Scientist: What is the target, and where does the nanobody sit?

Colleague: It is an ArsR family transcriptional regulator from Acetobacteraceae. The modelled site spans helices, strands and the loops beside them. Structures and outcomes here all come from prediction, with nothing measured in a lab.

Scientist: Here is the target: MGQSAPLTAEEDIRADMAKSILPSDDSEIELDAMMRNATLASQFLRCIANPHRLMVLCHLTHGEASVGQLERELGIRQAHLSQQLARLRQDGMVTTRRDSRTIYYSLGSEAAREVVALIYRLFCTAETGSAGGCG

And the starting nanobody: QWQLVESGGGLVQAGGSLRLSCTASNFTIGFFYNGWYRQTAGNEREWVASIVLNGRTRYADSVKGRFTISRDNAKNTVYLQMNSLKPEDTAVYYCATKRVVRGQYDRYWGQGTPVTVSS

Predicted structure:
């Protein structure tokens, strides 16, 4: 029963994240807002909806990787991989850092991590008997 | 390299209004959580308002009913409409985007736009 103090910047960020991810009782969303949300979500999904981009994002959930590492581990030719990475970078799905002459890619979006994790659970785990493999 | 560029700050009399803009480059601002913060000299940055992916907004108690955060995805821009301004709203206003860096949450900041509210 104590009074809560105002949220700090970091606590406020965590609170905002939790509220946006968890189900809400905010059930009176206007139809226009539903359409805007669906449009944005559709755009987000189109960034992910490609077998090679999904494979890249899945790999990056485990940590950062260079183009060479991704090429070797995923079996994707470097020119094609570079095109897919550029597409992901354009929207912020991945970010880069440079270490000497090497560029490392990592996930830039928590939303992407969550969606990819869900897709992996639904399509790539043996426990559910899913019909397809995750690329 | 992400960019966030704030604009719209300036000098305004108490009771007036300003609209701040925060335009993103090299990422899609609507795929992330965004917020406005403000800072006075010698103090930590104070959270003002947030907008999340589904468009829901939240506000600090000190600005509720006076400030409105909004997002225009086509322009890759987040706004802060500030009405009924008070001298205590005087600060440098910053736009920030919540992202992940090496598995941890990080806030990517703009350069800030100063707002002065005179009595």
């Amino acid at each position: 029963m104590g009074q809560s103090a105002p949220l700090t910047a970091e606590e406020d960020i965590r609170a905002d994240m939790a509220k946006s991810i968890l189900p809400s009782d905010d059930s009176e969303i206007e139809l226009d807002a539903m359409m805007r949300n669906a449009t944005l979500a559709s755009q987000f999904l189109r960034c992910i909806a490609n077998p090679h981009r999904l494979m890249v994002l899945c790999h990056l959930t485990h940590g950062e990787a260079s183009v060479g590492q991704l090429e070797r581990e995923l079996g994707i030719r470097q020119a094609h991989l570079s095109q897919q990475l550029a597409r992901l970078r354009q929207d912020g799905m991945v970010t880069t850092r440079r270490d000497s002459r090497t560029i490392y890619y990592s996930l830039g979006s928590e939303a992407a991590r969550e969606v990819v994790a869900l897709i992996y659970r639904l399509f790539c785990t043996a426990e559910t008997g899913s019909a397809g493999g995750c690329g | 390299q992400w960019q966030l560029v704030e604009s719209g700050g300036g000098l305004v009399q108490a009771g007036g209004s300003l609209r701040l803009s925060c335009t993103a480059s090299n990422f899609t601002i609507g795929f992330f959580y965004n917020g406005w913060y403000r800072q006075t000299a010698g103090n930590e940055r104070e959270w003002v308002a947030s907008i999340v992916l589904n468009g829901r907004t939240r506000y600090a108690d000190s600005v509720k009913g006076r400030f409105t955060i909004s997002r225009d995805n086509a322009k890759n821009t987040v706004y802060l409409q500030m009405n009924s301004l008070k001298p205590e709203d005087t600060a440098v206003y910053y736009c920030a985007t919540k992202r992940v860096v090496r598995g941890q949450y990080d806030r990517y900041w703009g350069q800030g736009t100063p707002v002065t509210v005179s009595s």

Numbering is sequential along each chain, with no antibody scheme. What does glycine in place of the binder's Arg58 do?

Colleague: Predicted binding is about the same as for the baseline, meaning the best design so far. This CDR2 arginine only grazes target Asp16. Glycine has no lasting contact, and the pose shifts. Only improvements are carried forward, so arginine stays.

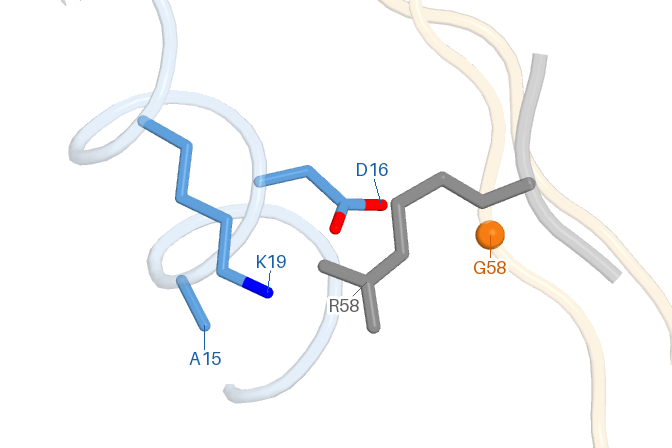
Glycine (orange) in place of Arg58 (gray), with target Ala15, Asp16 and Lys19 (blue). These views use one predicted model apiece and draw its polar contacts as dashes; some don't hold up in repeat predictions, and the text doesn't count them.

Scientist: Phenylalanine in place of Val100, in CDR3?

Colleague: Computed binding goes down. Valine makes a backbone hydrogen bond to target Gly108 and rests against Glu110. The ring may fit poorly, but the mutant cannot be placed reliably.

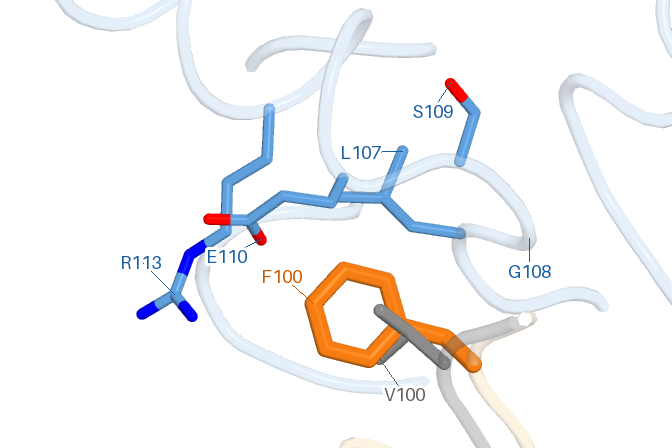
Phenylalanine in place of Val100, with target Gly108 and Glu110.

Scientist: Histidine in place of Ser50, in CDR2?

Colleague: Predicted binding is essentially unchanged. Serine has no consistent contact and histidine merely brushes target Asp12, suggesting a peripheral position.

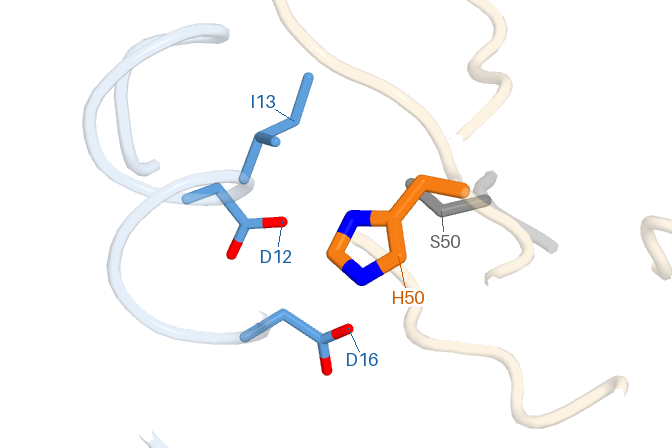
Histidine in place of Ser50, with target Asp12, Ile13 and Asp16.

Scientist: What about lysine in place of Val100?

Colleague: It is predicted to bind worse. A positive charge might seem suited to target Glu110, but the pose becomes uncertain. Valine's compact shape may matter more.

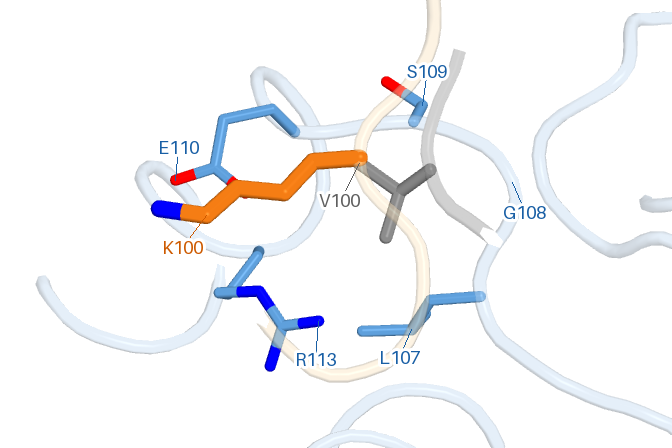
Lysine in place of Val100, overlaid on the baseline pose, with target Gly108 and Glu110.

Scientist: Methionine in place of Phe27, in CDR1?

Colleague: Predicted binding is reduced, with no dependable pose. Phenylalanine only skims target Gln90, Asp91 and Gly92, so contacts explain little. Perhaps it supports the shape of CDR1.

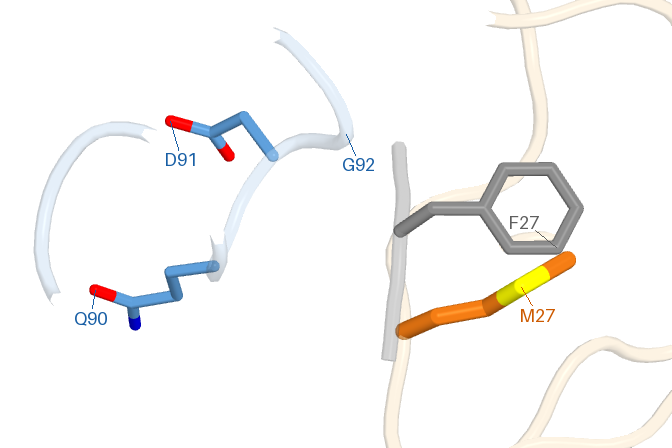
Methionine in place of Phe27, overlaid on the baseline pose, with target Gln90, Asp91 and Gly92.

Scientist: Glutamine in place of Asn54, in CDR2?

Colleague: Computed binding drops. Asn54 has a backbone hydrogen bond with target Asn37. The longer amide might disturb that arrangement, though the mutant's placement is unclear.

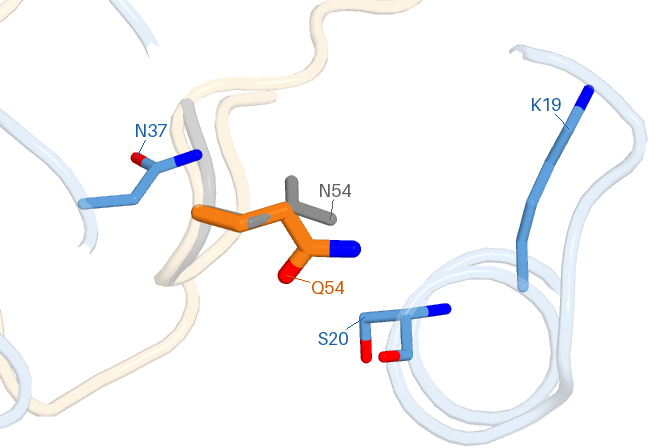
Glutamine in place of Asn54, overlaid on the baseline pose, with target Lys19, Ser20 and Asn37.

Scientist: Arginine in place of Val52, in the same loop?

Colleague: This mutant is predicted to bind better and becomes the baseline. Neither residue keeps a contact with the target, so the contacts leave the gain unexplained.

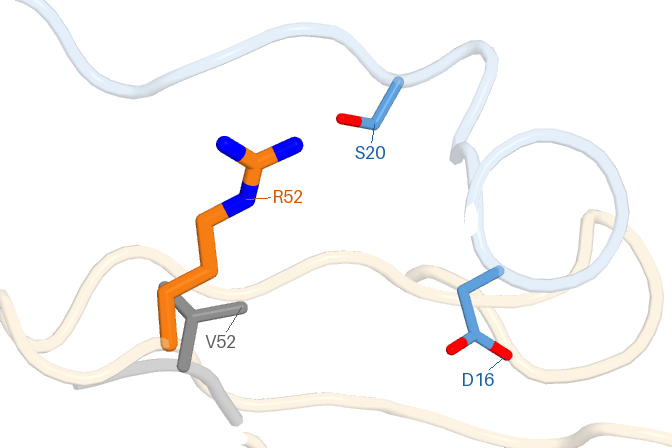
Arginine in place of Val52, with target Asp16 and Ser20.

Scientist: In CDR1, asparagine in place of Gly30 with tryptophan in place of Phe32?

Colleague: Computed binding falls sharply, and no reliable pose emerges. Gly30 lightly touches target Leu40, while Phe32 lies against Gly92 and Ser109. Both substitutions add bulk, and either could be responsible.

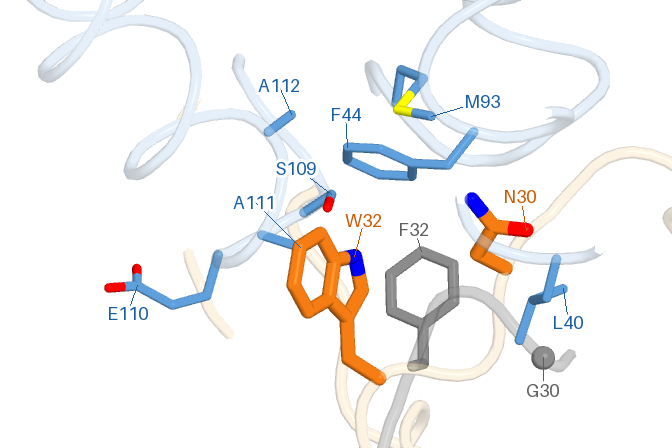
Asparagine and tryptophan in place of Gly30 and Phe32, overlaid on the baseline pose, with target Leu40 and Ser109.

Scientist: Lysine in place of Arg58, plus proline in place of CDR3's Tyr105?

Colleague: Predicted binding holds about level, so neither is kept. The pose shifts, and lysine grazes target Asp12 instead of Asp16. Proline loses tyrosine's packing against target Ala9 and Glu110 and its hydrogen bond to Glu110, so those contacts seem dispensable in this mutant.

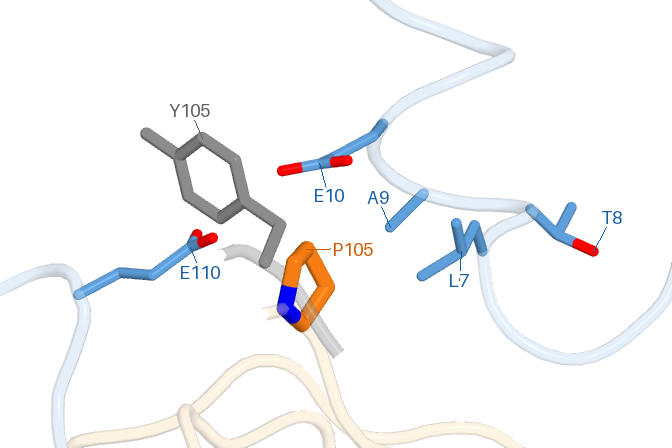
Proline in place of Tyr105, with target Ala9 and Glu110.

Scientist: And phenylalanine in place of both Gly30 and Tyr105?

Colleague: That is predicted to bind far worse, with an uncertain pose. Since Tyr105 seemed replaceable, crowding at position 30 near target Leu40 is plausible, but neither substitution is isolated.

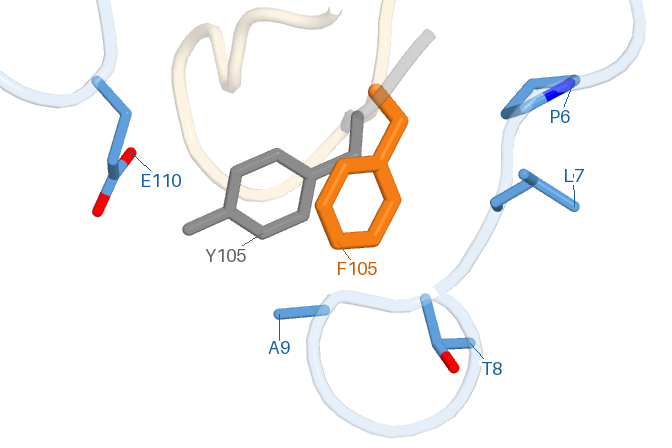
Phenylalanine in place of Tyr105, overlaid on the baseline pose, with target Ala9 and Glu110.

Scientist: Glutamine in place of Arg102, in CDR3?

Colleague: Computed binding hardly moves. Arginine forms a salt bridge with target Glu64 but lies against the similarly charged Arg97. Glutamine only brushes these and Ser106, so losing attraction and repulsion together may balance out. The pose shifts, bringing binder Trp47 against target Leu7.

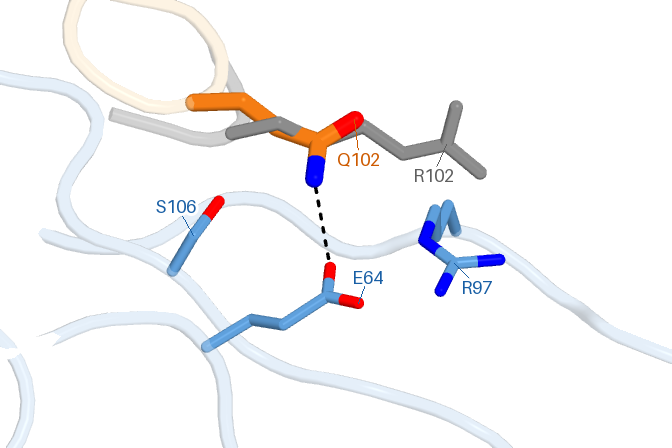
Glutamine in place of Arg102, with target Glu64, Arg97 and Ser106.

Scientist: Asparagine in place of Val100?

Colleague: Predicted binding is reduced, and the pose is unresolved. Aromatic, charged and small polar replacements all lose, suggesting that a compact, branched, nonpolar residue suits the backbone pairing with target Gly108.

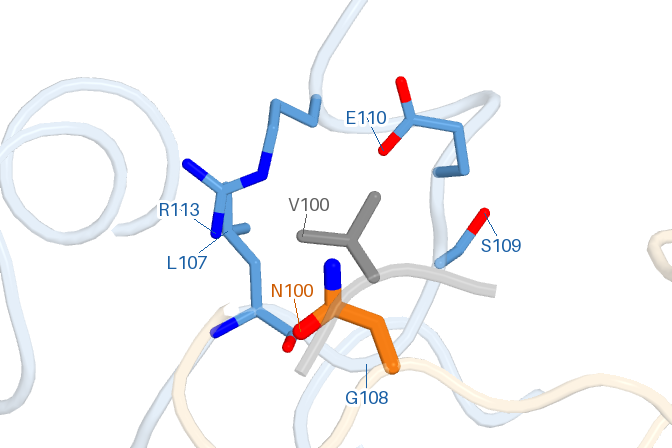
Asparagine in place of Val100, with target Gly108 and Glu110.

Scientist: Serine in place of CDR1's Tyr33, with isoleucine in place of CDR2's Leu53?

Colleague: Computed binding goes up, and both join the baseline. The pose shifts, and serine gives up tyrosine's hydrogen bond and packing with target Asp16. Isoleucine keeps leucine's faint contact with target Leu40 and Ala111, but not Asn37. These losses don't explain the gain, and neither substitution can take sole credit.

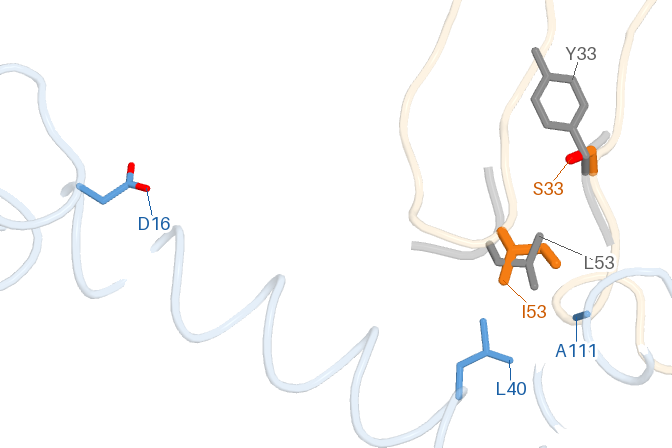
Serine and isoleucine in place of Tyr33 and Leu53, with target Asp16, Leu40 and Ala111.

Scientist: Tyrosine in place of Phe31, in CDR1?

Colleague: Predicted binding is greatly reduced, with no trustworthy pose. Phenylalanine nestles among target Leu40, Gln43, Phe44, Cys47, Asp91 and Met93. This largely nonpolar pocket probably lacks the room or a hydrogen bond partner for an added hydroxyl.

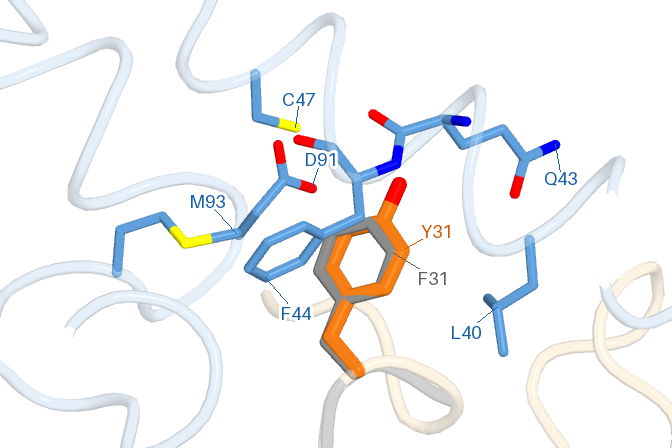
Tyrosine in place of Phe31, overlaid on the baseline pose, with target Leu40, Phe44, Cys47 and Met93.

Scientist: Asparagine in place of Arg99, in CDR3?

Colleague: The mutant is predicted to bind worse. Arginine skims target Thr95 and Gly108, and asparagine only Gly108, while binder Tyr105 gains a hydrogen bond to Glu110. The contacts offer no clear cause.

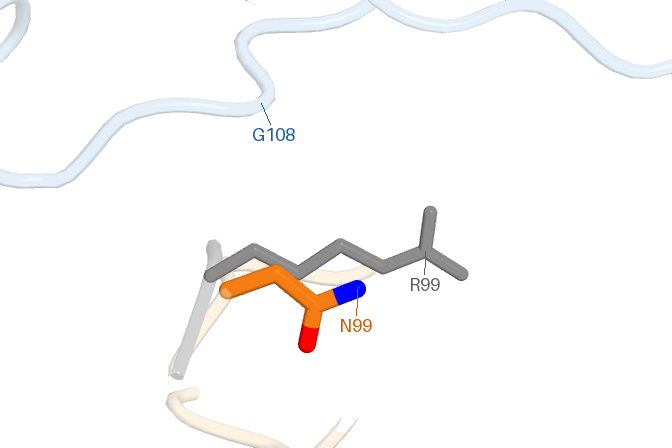
Asparagine in place of Arg99, with the old binder overlaid on the new pose beside target Gly108.

Scientist: Asparagine in place of Phe32?

Colleague: Computed binding goes up sharply, making this the baseline. Asparagine leaves target Gly92, stays against Ser109 and hydrogen bonds to the Glu110 backbone. In the shifted pose, binder Phe31 and Ser33 gain backbone hydrogen bonds with target Ala111 and Glu110 respectively, and binder Trp2 meets Gly108. Binder Val100 and Arg102 lose their packing against Glu110 and Arg97. The smaller, polar side chain probably lets CDR1 settle along the target's backbone.

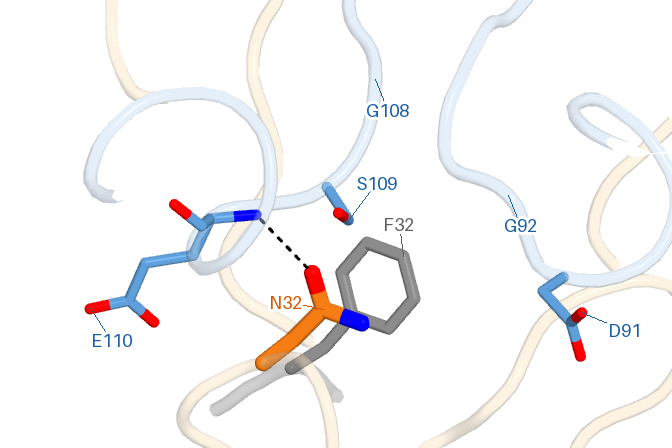
Asparagine in place of Phe32, with target Gly92, Ser109 and Glu110.

Scientist: Asparagine in place of the neighbouring Ser33?

Colleague: Predicted binding is reduced. The hydrogen bonds with target Glu110 persist, and binder residues 32 and 33 both gain packing against it. The loss is unexplained, and added contact evidently need not help.

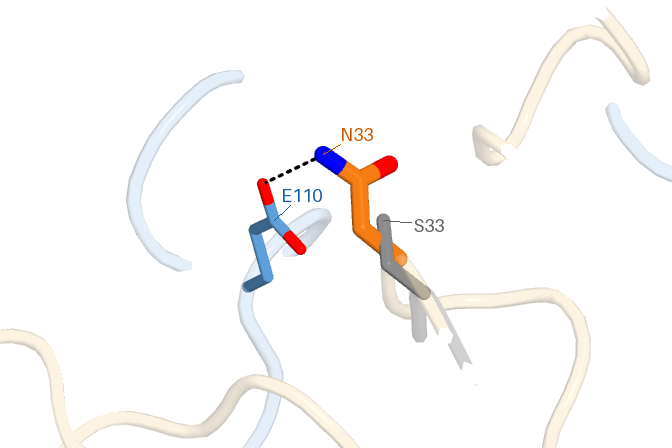
Asparagine in place of Ser33, with target Glu110.

Scientist: Aspartate in place of Asn32, with alanine in place of CDR2's Gly55?

Colleague: Computed binding goes down. Aspartate keeps the bond to target Glu110's backbone but leans on Glu110 instead of Ser109. Alanine, like glycine, grazes target Asn37. As the pose shifts, binder Lys98 meets target Leu7, binder Arg99 bonds to the Gly92 and Gly108 backbones, and binder Trp2 leaves Gly108. Repulsion between aspartate and Glu110 is plausible, but alanine may contribute.

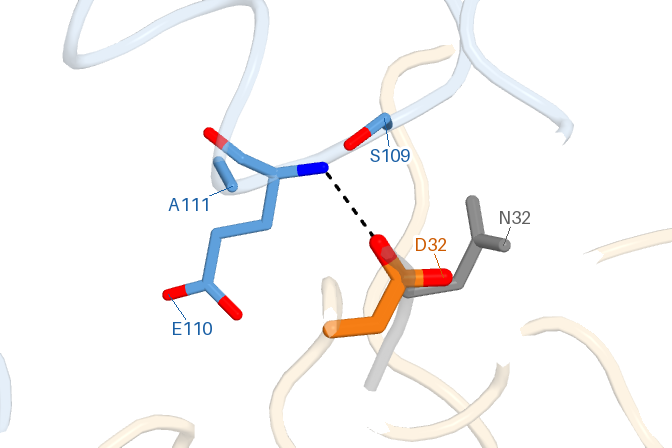
Aspartate in place of Asn32, with target Ser109, Glu110 and Ala111.

Scientist: Which design ranks highest overall?

Colleague: The one carrying Asn32, Ser33, Arg52 and Ile53, which is predicted to bind far better than the start and has a confidently modelled interface: QWQLVESGGGLVQAGGSLRLSCTASNFTIGFNSNGWYRQTAGNEREWVASIRINGRTRYADSVKGRFTISRDNAKNTVYLQMNSLKPEDTAVYYCATKRVVRGQYDRYWGQGTPVTVSS

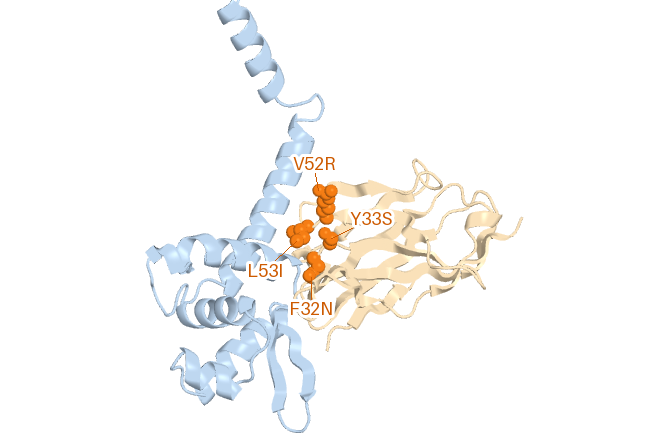
The final complex, with the target pale blue, the binder pale orange and side chains that differ from the start as orange spheres.

Scientist: So what does this target want from a binder?

Colleague: The predictions favor phenylalanine at binder position 31, in the pocket around target Phe44, and hydrogen bonds along the target's stretch from Gly108 to Ala111. That means a neutral asparagine at 32, a small serine at 33 and a compact valine at 100. They also favor keeping binder Phe27 and Asn54, along with arginine at 52 and the Ile53 that accompanies Ser33.

Around this core, binder Thr28 hydrogen bonds to target Asp91, binder Trp2 covers Gly92, Thr95 and Gly108, and binder Lys98 forms a salt bridge with Glu110, though no mutant tests these. The tested changes at 50, 58 and 102 make little difference.

The predictions argue against a hydroxyl on the ring at 31, aromatic bulk at 32, asparagine at 33 or 99, and large or polar residues at 100. Less certainly, since the substitutions come in pairs, they also disfavor enlarging Gly30 or putting a negative charge at 32.